# Minibinder design against an NtrC family response regulator

The target is a DNA-binding NtrC family response regulator.

Target sequence: MKTRVLLVDDEQQFVEQLSERLKIRDYDVSVCFSGEEAVENIRQYLYDVVILDVAMPGMDGNEVLKRIKQHRPLTEVIMLTGHATVESAIDGMKQGAFDYLMKPCDTEELVKKIHNAYQRKAEQEERIRAAKTERYSTSPWSALEDK

Starting binder sequence: SDDDDKKRKKIMEELMKFIVEEIFEETDELEKENNLTEEEKLLILQIAVILGYLILKYIMDKYPGMDPEIALNIVIKLVKIFFKILDKIIKKNR

Folding the sequences together gives this model.
Amino acid sequence: MKTRVLLVDDEQQFVEQLSERLKIRDYDVSVCFSGEEAVENIRQYLYDVVILDVAMPGMDGNEVLKRIKQHRPLTEVIMLTGHATVESAIDGMKQGAFDYLMKPCDTEELVKKIHNAYQRKAEQEERIRAAKTERYSTSPWSALEDK
Amino acid sequence: SDDDDKKRKKIMEELMKFIVEEIFEETDELEKENNLTEEEKLLILQIAVILGYLILKYIMDKYPGMDPEIALNIVIKLVKIFFKILDKIIKKNR
């Protein structure tokens, strides 16, 4: 099963180029060009790792991060930052981002961070599924109470 | 007796662990192949868990002398059939 990656950045050429580089490395890549689009996609679909630009017009990266962690606490976020927005990326780390990376980013460094983020998500998901398996086994009707 | 009921309940709980694990695997595959939303995935999971439980309970109540492994295999097969049919329905309607 391929790791599902969402790229969120308003710079379309950058996103398309990065998307192609990640697809070559066997990732399942989706793209969004705004924070608002990203929040809607996160509400509907499951992603393992979100690569999230800090500085976007409208809803910025830290607001998107807050929404992701509220809706999808297991989804890991890697912030992409320029020199002028490093402090905002560090603030994102305080709010639960897995890591950050400076632009322009080396693709191999990003791939390593994606792998590590996916491993953390997978370990947390396994623990949650083990707990759900125990609960459903002893109280099967409790499954209907999940939201 | 009360001891027999406790023993049967514990056996059911152990068998349900295997059934639930199978349901998680089948739900993941269905979501991957059909790009299900989180809401669709949750609903399908909830239905499958309850159906698996009700089928297991029916078999164990109706046939109390049945080997638990045979009962488990029957429910696992029915779970797999449920997901296969559901996959066909989803693909037909998309």
């Amino acid at each position: 099963m391929k790791t599902r990656v969402l790229l969120v950045d308003d710079e379309q050429q950058f996103v398309e180029q990065l998307s192609e580089r990640l697809k070559i490395r066997d990732y399942d890549v989706s793209v969004c060009f705004s924070g608002e689009e990203a929040v809607e996609n996160i509400r509907q679909y499951l992603y393992d790792v979100v690569i999230l630009d800090v500085a976007m017009p409208g809803m910025d990266g830290n607001e998107v991060l807050k929404r992701i962690k509220q809706h999808r606490p297991l989804t890991e976020v890697i912030m992409l930052t320029g020199h002028a927005t490093v402090e905002s990326a560090i603030d994102g780390m305080k709010q639960g981002a897995f890591d950050y990376l400076m632009k322009p980013c080396d693709t191999e460094e990003l791939v390593k961070k994606i792998h590590n983020a996916y491993q953390r998500k997978a370990e947390q998901e396994e623990r949650i599924r083990a707990a759900k398996t125990e609960r459903y086994s002893t109280s099967p009707w409790s499954a209907l109470e999940d939201k | 007796s009360d001891d027999d009921d406790k023993k049967r309940k514990k056996i059911m709980e152990e068998l349900m662990k295997f059934i639930v694990e199978e349901i998680f695997e089948e739900t993941d595959e269905l979501e991957k192949e059909n790009n299900l939303t989180e809401e669709e995935k949750l609903l399908i999971l909830q239905i499958a868990v309850i159906l698996g439980y009700l089928i297991l309970k029916y078999i164990m109540d109706k046939y109390p002398g049945m080997d638990p492994e045979i009962a488990l295999n029957i429910v696992i097969k029915l779970v797999k059939i449920f997901f296969k049919i559901l996959d066909k329905i989803i693909k037909k309607n998309r």

All structures and binding outcomes described here are computed predictions, not measurements.

1. The first mutant combines E13K, Q46E and I50F, and is predicted to be strongly deleterious relative to the starting design. In the starting binder, E13 on helix 1 rests against target T138. On helix 2, Q46 hydrogen-bonds to the backbone of target A143 and D146, and I50 packs against target W141 and L144. The mutant has no reliable placement on the target. Glutamate lacks the amide that lets glutamine donate hydrogen bonds and would bring a negative charge near target D146, but any of the three mutations could be responsible.

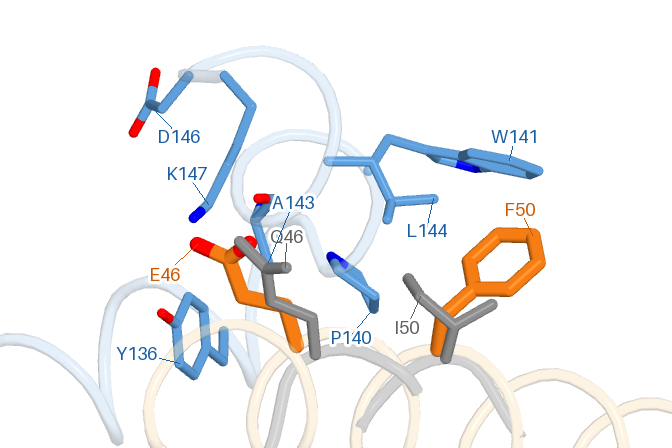
Binder mutations Q46E and I50F near target W141, A143, L144 and D146, with old side chains in gray, new ones in orange and target residues in blue. The close-ups each come from a single predicted structure, whose polar contacts are dashed; the text counts only contacts that most of the models share.

2. Together, E38V, K57Q and L78K are predicted to be beneficial, and this mutant becomes the running best. At the start of binder helix 2, E38 forms a salt bridge with target R72 and packs against L46 and R72. Valine gives up the salt bridge, keeps that packing and the main-chain hydrogen bond to target Q44, and adds packing against Q44 and Y45. A compact nonpolar side chain may suit this patch. Binder positions 57 (helix 2) and 78 (helix 3) make no lasting target contact before or after, though their contribution cannot be separated from that of E38V.

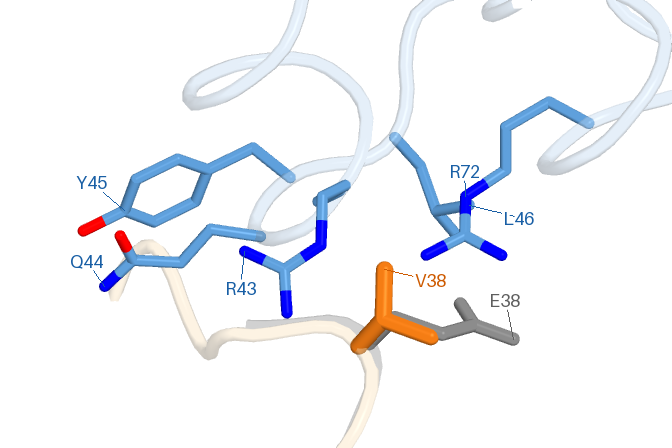
Binder mutation E38V among target Q44, Y45, L46 and R72.

3. I50M is predicted to be neutral, so the running best keeps I50. Methionine preserves the helix 2 contacts with target W141 and L144 and also reaches P140. This hydrophobic patch seems to accept either side chain, with no evident gain from the longer reach.

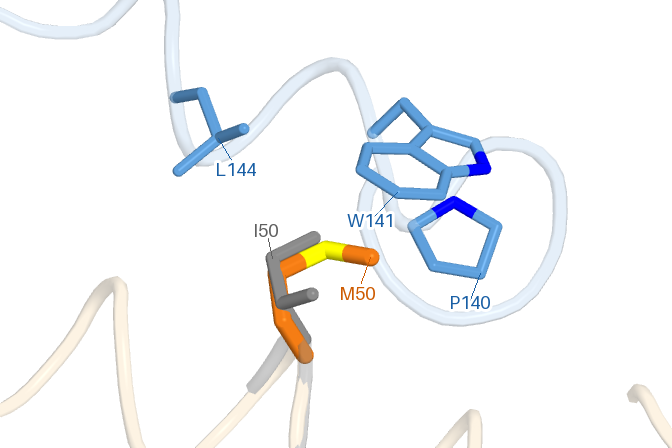
Binder mutation I50M beside target P140, W141 and L144.

4. The mutant carrying V20L, V38I and L45Q is predicted to be deleterious and is set aside. On binder helix 1, L20 keeps valine's contacts with target T133 and Y136 and adds S137, while binder I38 has the same partners as V38. On helix 2, position 45 trades a glancing contact with target Y136 for one with K132. Other contacts shift: binder K17 packs against target S137 but loses its hydrogen bond there, and binder Q46 stops packing against target A143. Extra bulk or the new polar group may unsettle the fit, but no mutation is isolated.

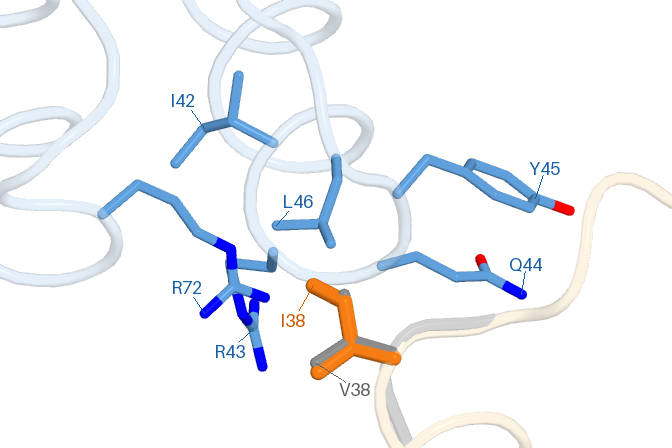
Binder mutation V38I with target Q44, Y45, L46 and R72.

5. E31D, Q46D and V49K are predicted to be strongly deleterious in combination. In the running best, E31 on helix 1 forms a salt bridge with target R4, Q46 bonds to the target backbone, and V49 lies against target Y136 and A143. No dependable bound structure emerges for the mutant. The shorter aspartates may fall short of those partners, and lysine would put a charge into a largely nonpolar contact.

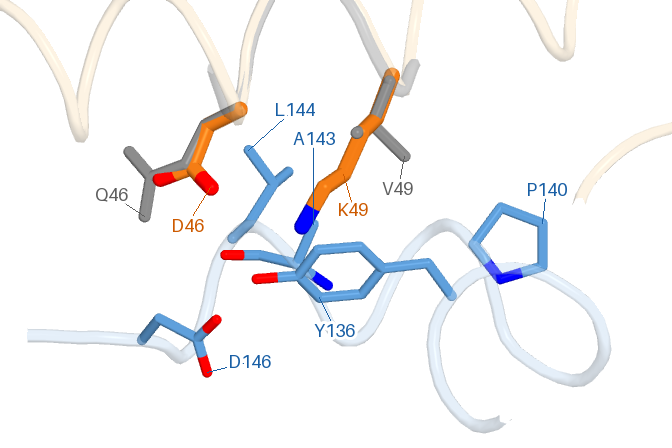
Binder mutations V49K and Q46D, overlaid on the earlier design's pose, near target Y136, A143, L144 and D146.

6. The next mutant, with V38N, L42Y and Y53V, is predicted to be highly deleterious. These sites span binder helix 2: V38 sits in the patch around target Y45, L42 meets target D146 and K147, and Y53 lies against target P140. The mutant's position on the target is uncertain, so its new contacts are unknown. Added polarity at 38, added bulk at 42 and the lost ring at 53 are all possible causes.

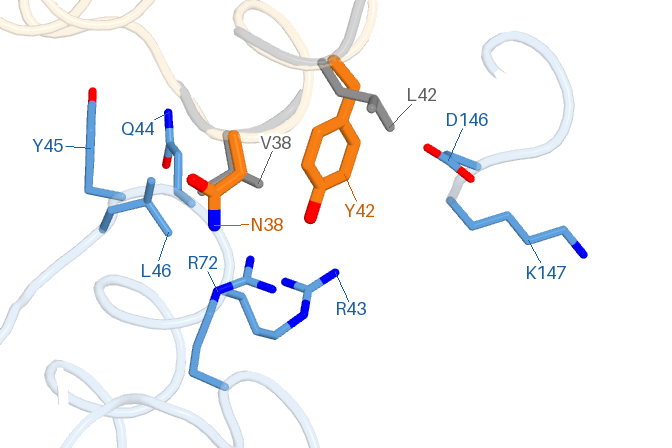
Binder mutations V38N and L42Y, superimposed on the earlier design's pose, with target Y45, R72, D146 and K147.

7. Combining F24R, E31N and I50V is predicted to be strongly deleterious. F24, on binder helix 1, packs against target R129, K132 and Y136, and the mutant yields no trustworthy complex to compare. Arginine would place a positive charge beside basic target residues, whose long aliphatic stems can pack well against a ring. E31N also removes the charge that pairs with target R4, and I50V shortens a hydrophobic contact, so the loss may be shared.

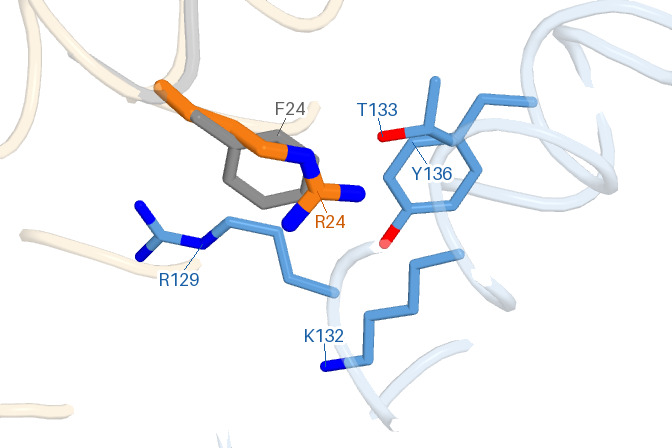
Binder mutation F24R, overlaid on the earlier design's pose, near target R129, K132, T133 and Y136.

8. With E13D, M16Y and K32V, the effect is predicted to be highly deleterious. All three lie on binder helix 1, where E13 touches target T138, M16 touches target S137 and K32 touches target M1. The mutant cannot be placed with confidence. A rigid tyrosine may fit poorly where flexible methionine sits, but the earlier contacts do not identify a cause.

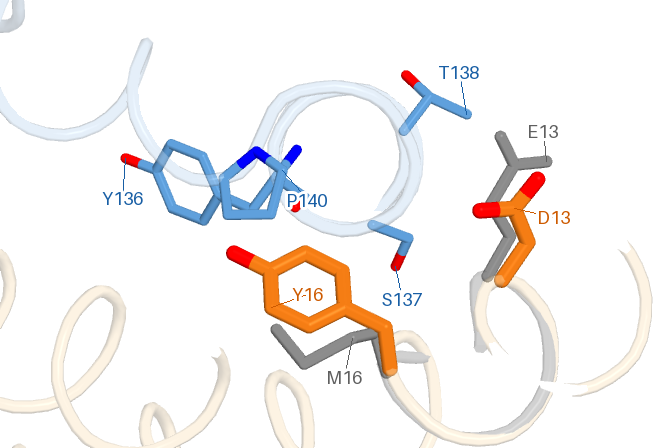
Binder mutations M16Y and E13D, superimposed on the earlier design's pose, near target S137, T138 and P140.

9. E21V alone is predicted to be strongly deleterious. E21, on binder helix 1, only grazes target T133, yet the mutant has no well-defined binding mode. The contacts do not explain this. Valine's weaker helix preference or the loss of a negative charge may matter.

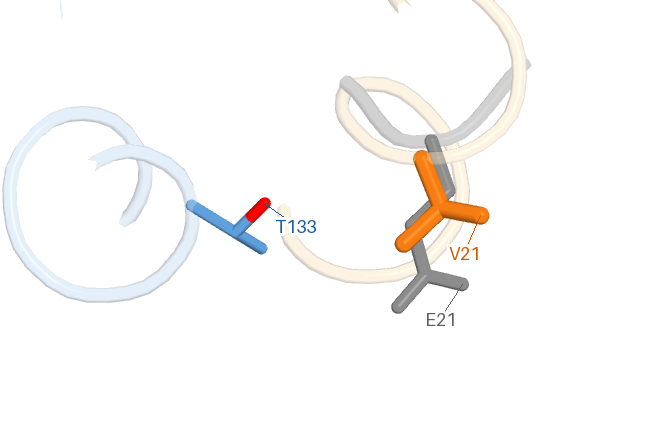
Binder mutation E21V beside target T133.

10. On its own, Y53V is predicted to be strongly deleterious. Valine still touches target P140, as tyrosine does, and binder V49 now reaches that proline too. Aromatic rings stack well against proline, and a small branched side chain probably cannot replace that broad surface. This mutation could be enough to account for mutant 6, which leaves the effects of V38N and L42Y open.

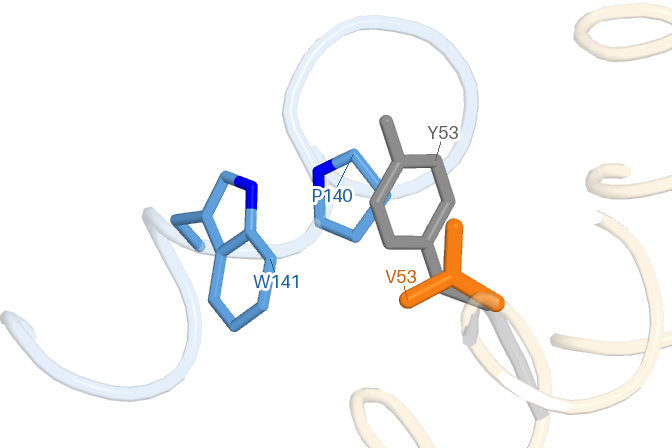
Binder mutation Y53V with target P140 and W141.

11. L45F is predicted to be beneficial and joins the running best. Leucine at this helix 2 position only brushes target Y136, whereas phenylalanine packs against it. Binder M16 also gains contact with target P140, while binder V49 loses target Y136 and binder K17 loses its hydrogen bond to target S137. The larger ring likely fills space beside the tyrosine that leucine leaves open.

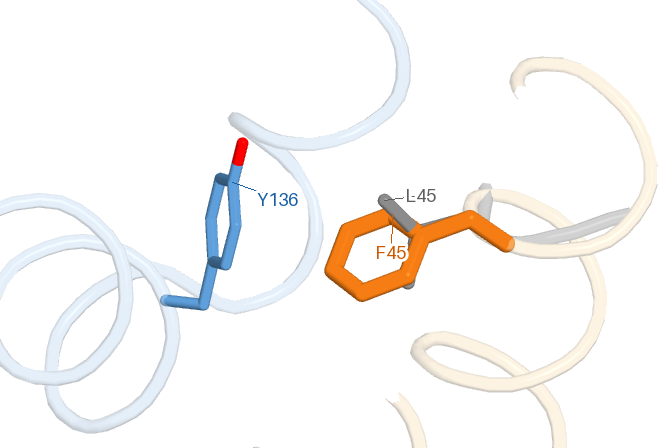
Binder mutation L45F next to target Y136.

12. Against the new running best, F24K, E31Y and L42E are predicted to be highly deleterious. No reliable pose results, but each mutation looks electrostatically unfavorable at its former contact. Lysine replaces the ring next to target R129 and K132, tyrosine cannot form the salt bridge to target R4, and glutamate would sit near target D146, although target K147 might offset that. Their separate costs are unknown.

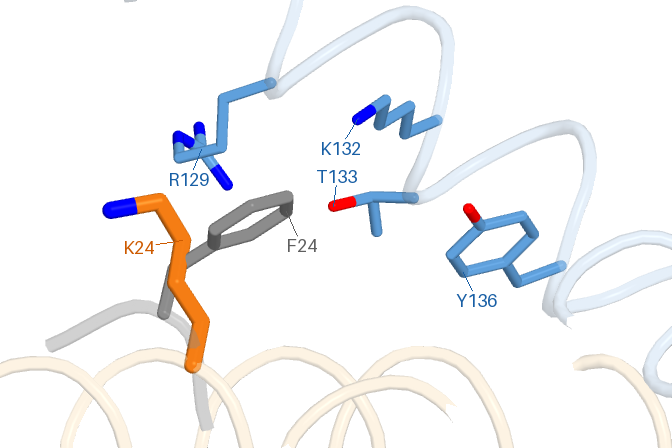
Binder mutation F24K with target R129, K132, T133 and Y136.

13. A mutant with F24I, E31M and V38R is predicted to be strongly deleterious. Its bound arrangement is unresolved. It gives up the aromatic ring beside target R129 and K132 and the acid that pairs with target R4, and it would bring an arginine close to target R72. Position 24 stays nonpolar here, but the accompanying mutations obscure whether isoleucine could serve.

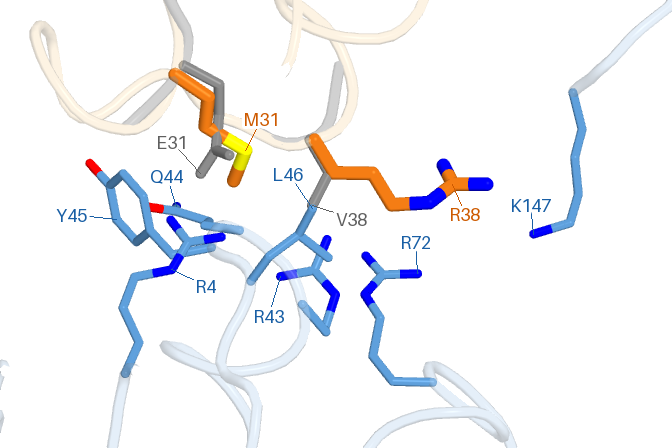
Binder mutations V38R and E31M, overlaid on the earlier design's pose, near target R4, Y45, L46 and R72.

14. K32Q is predicted to be neutral and is not carried forward. Near the end of binder helix 1, glutamine packs against target M1 and R4 as lysine does, although binder E29 loses its contact with M1. The positive charge at position 32 appears dispensable.

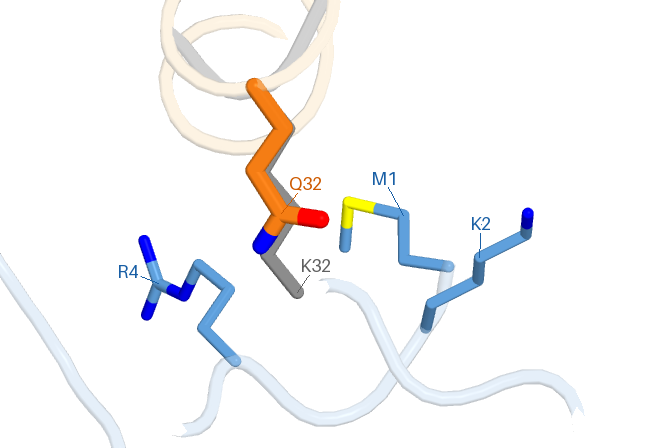
Binder mutation K32Q beside target M1, K2 and R4.

15. E33K, V38E and F45E together are predicted to be strongly deleterious, leaving the running best unchanged. Binder position 33, on helix 1, has no persistent target contact in either form. Binder E38 still touches target L46 and R72, but loses the packing on Q44 and Y45 and the main-chain hydrogen bond. Binder E45 exchanges packing on target Y136 for a salt bridge with K132, while coming close to the negative charge of D146. The new ion pair seemingly fails to repay the lost packing and added repulsion, though the mutations are not tested separately.

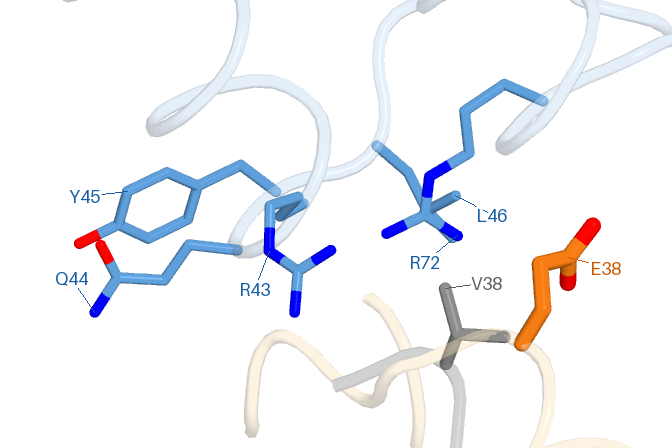
Binder mutation V38E among target Q44, Y45, L46 and R72.

The best design overall is mutant 11, which carries E38V, L45F, K57Q and L78K. It is predicted to bind far better than the starting design, and its interface is modelled with confidence.

Final binder sequence: SDDDDKKRKKIMEELMKFIVEEIFEETDELEKENNLTVEEKLLIFQIAVILGYLILQYIMDKYPGMDPEIALNIVIKKVKIFFKILDKIIKKNR

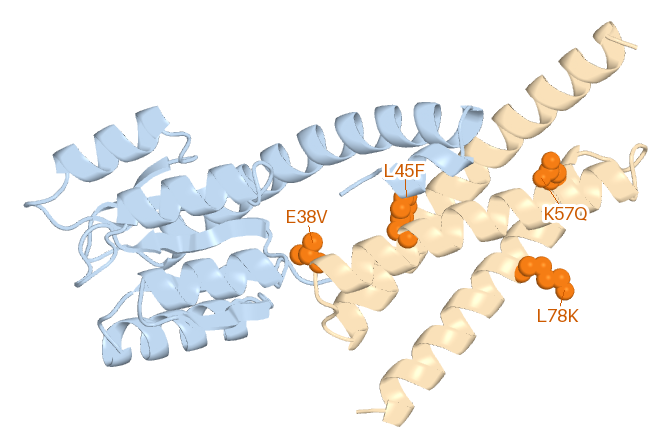
The whole final complex, with the target in pale blue, the binder in pale orange and side chains that differ from the start as orange spheres.

The predictions favor a binder whose first two helices grip the target's C-terminal stretch, from R129 to K147, largely through nonpolar packing. The clearest evidence supports aromatic rings at binder positions 45 and 53, against target Y136 and P140 respectively. Binder position 50 accepts isoleucine or methionine against target W141 and L144, and position 32 accepts lysine or glutamine. Glutamate is much preferred to valine at position 21, despite its marginal contact.

Support elsewhere is weaker because it comes from combined mutations. There, the predictions favor a compact valine at binder 38 beside target Y45 and L46, phenylalanine at 24 against target R129 and K132, glutamate at 31 to pair with target R4, and glutamine at 46 to bond to the target backbone. They also lean toward keeping binder M16, L42 and V49. They argue against shrinking the ring at 53 and, less directly, against positive charges at 24, 38 or 49 and negative charges at 42, 45 or 46.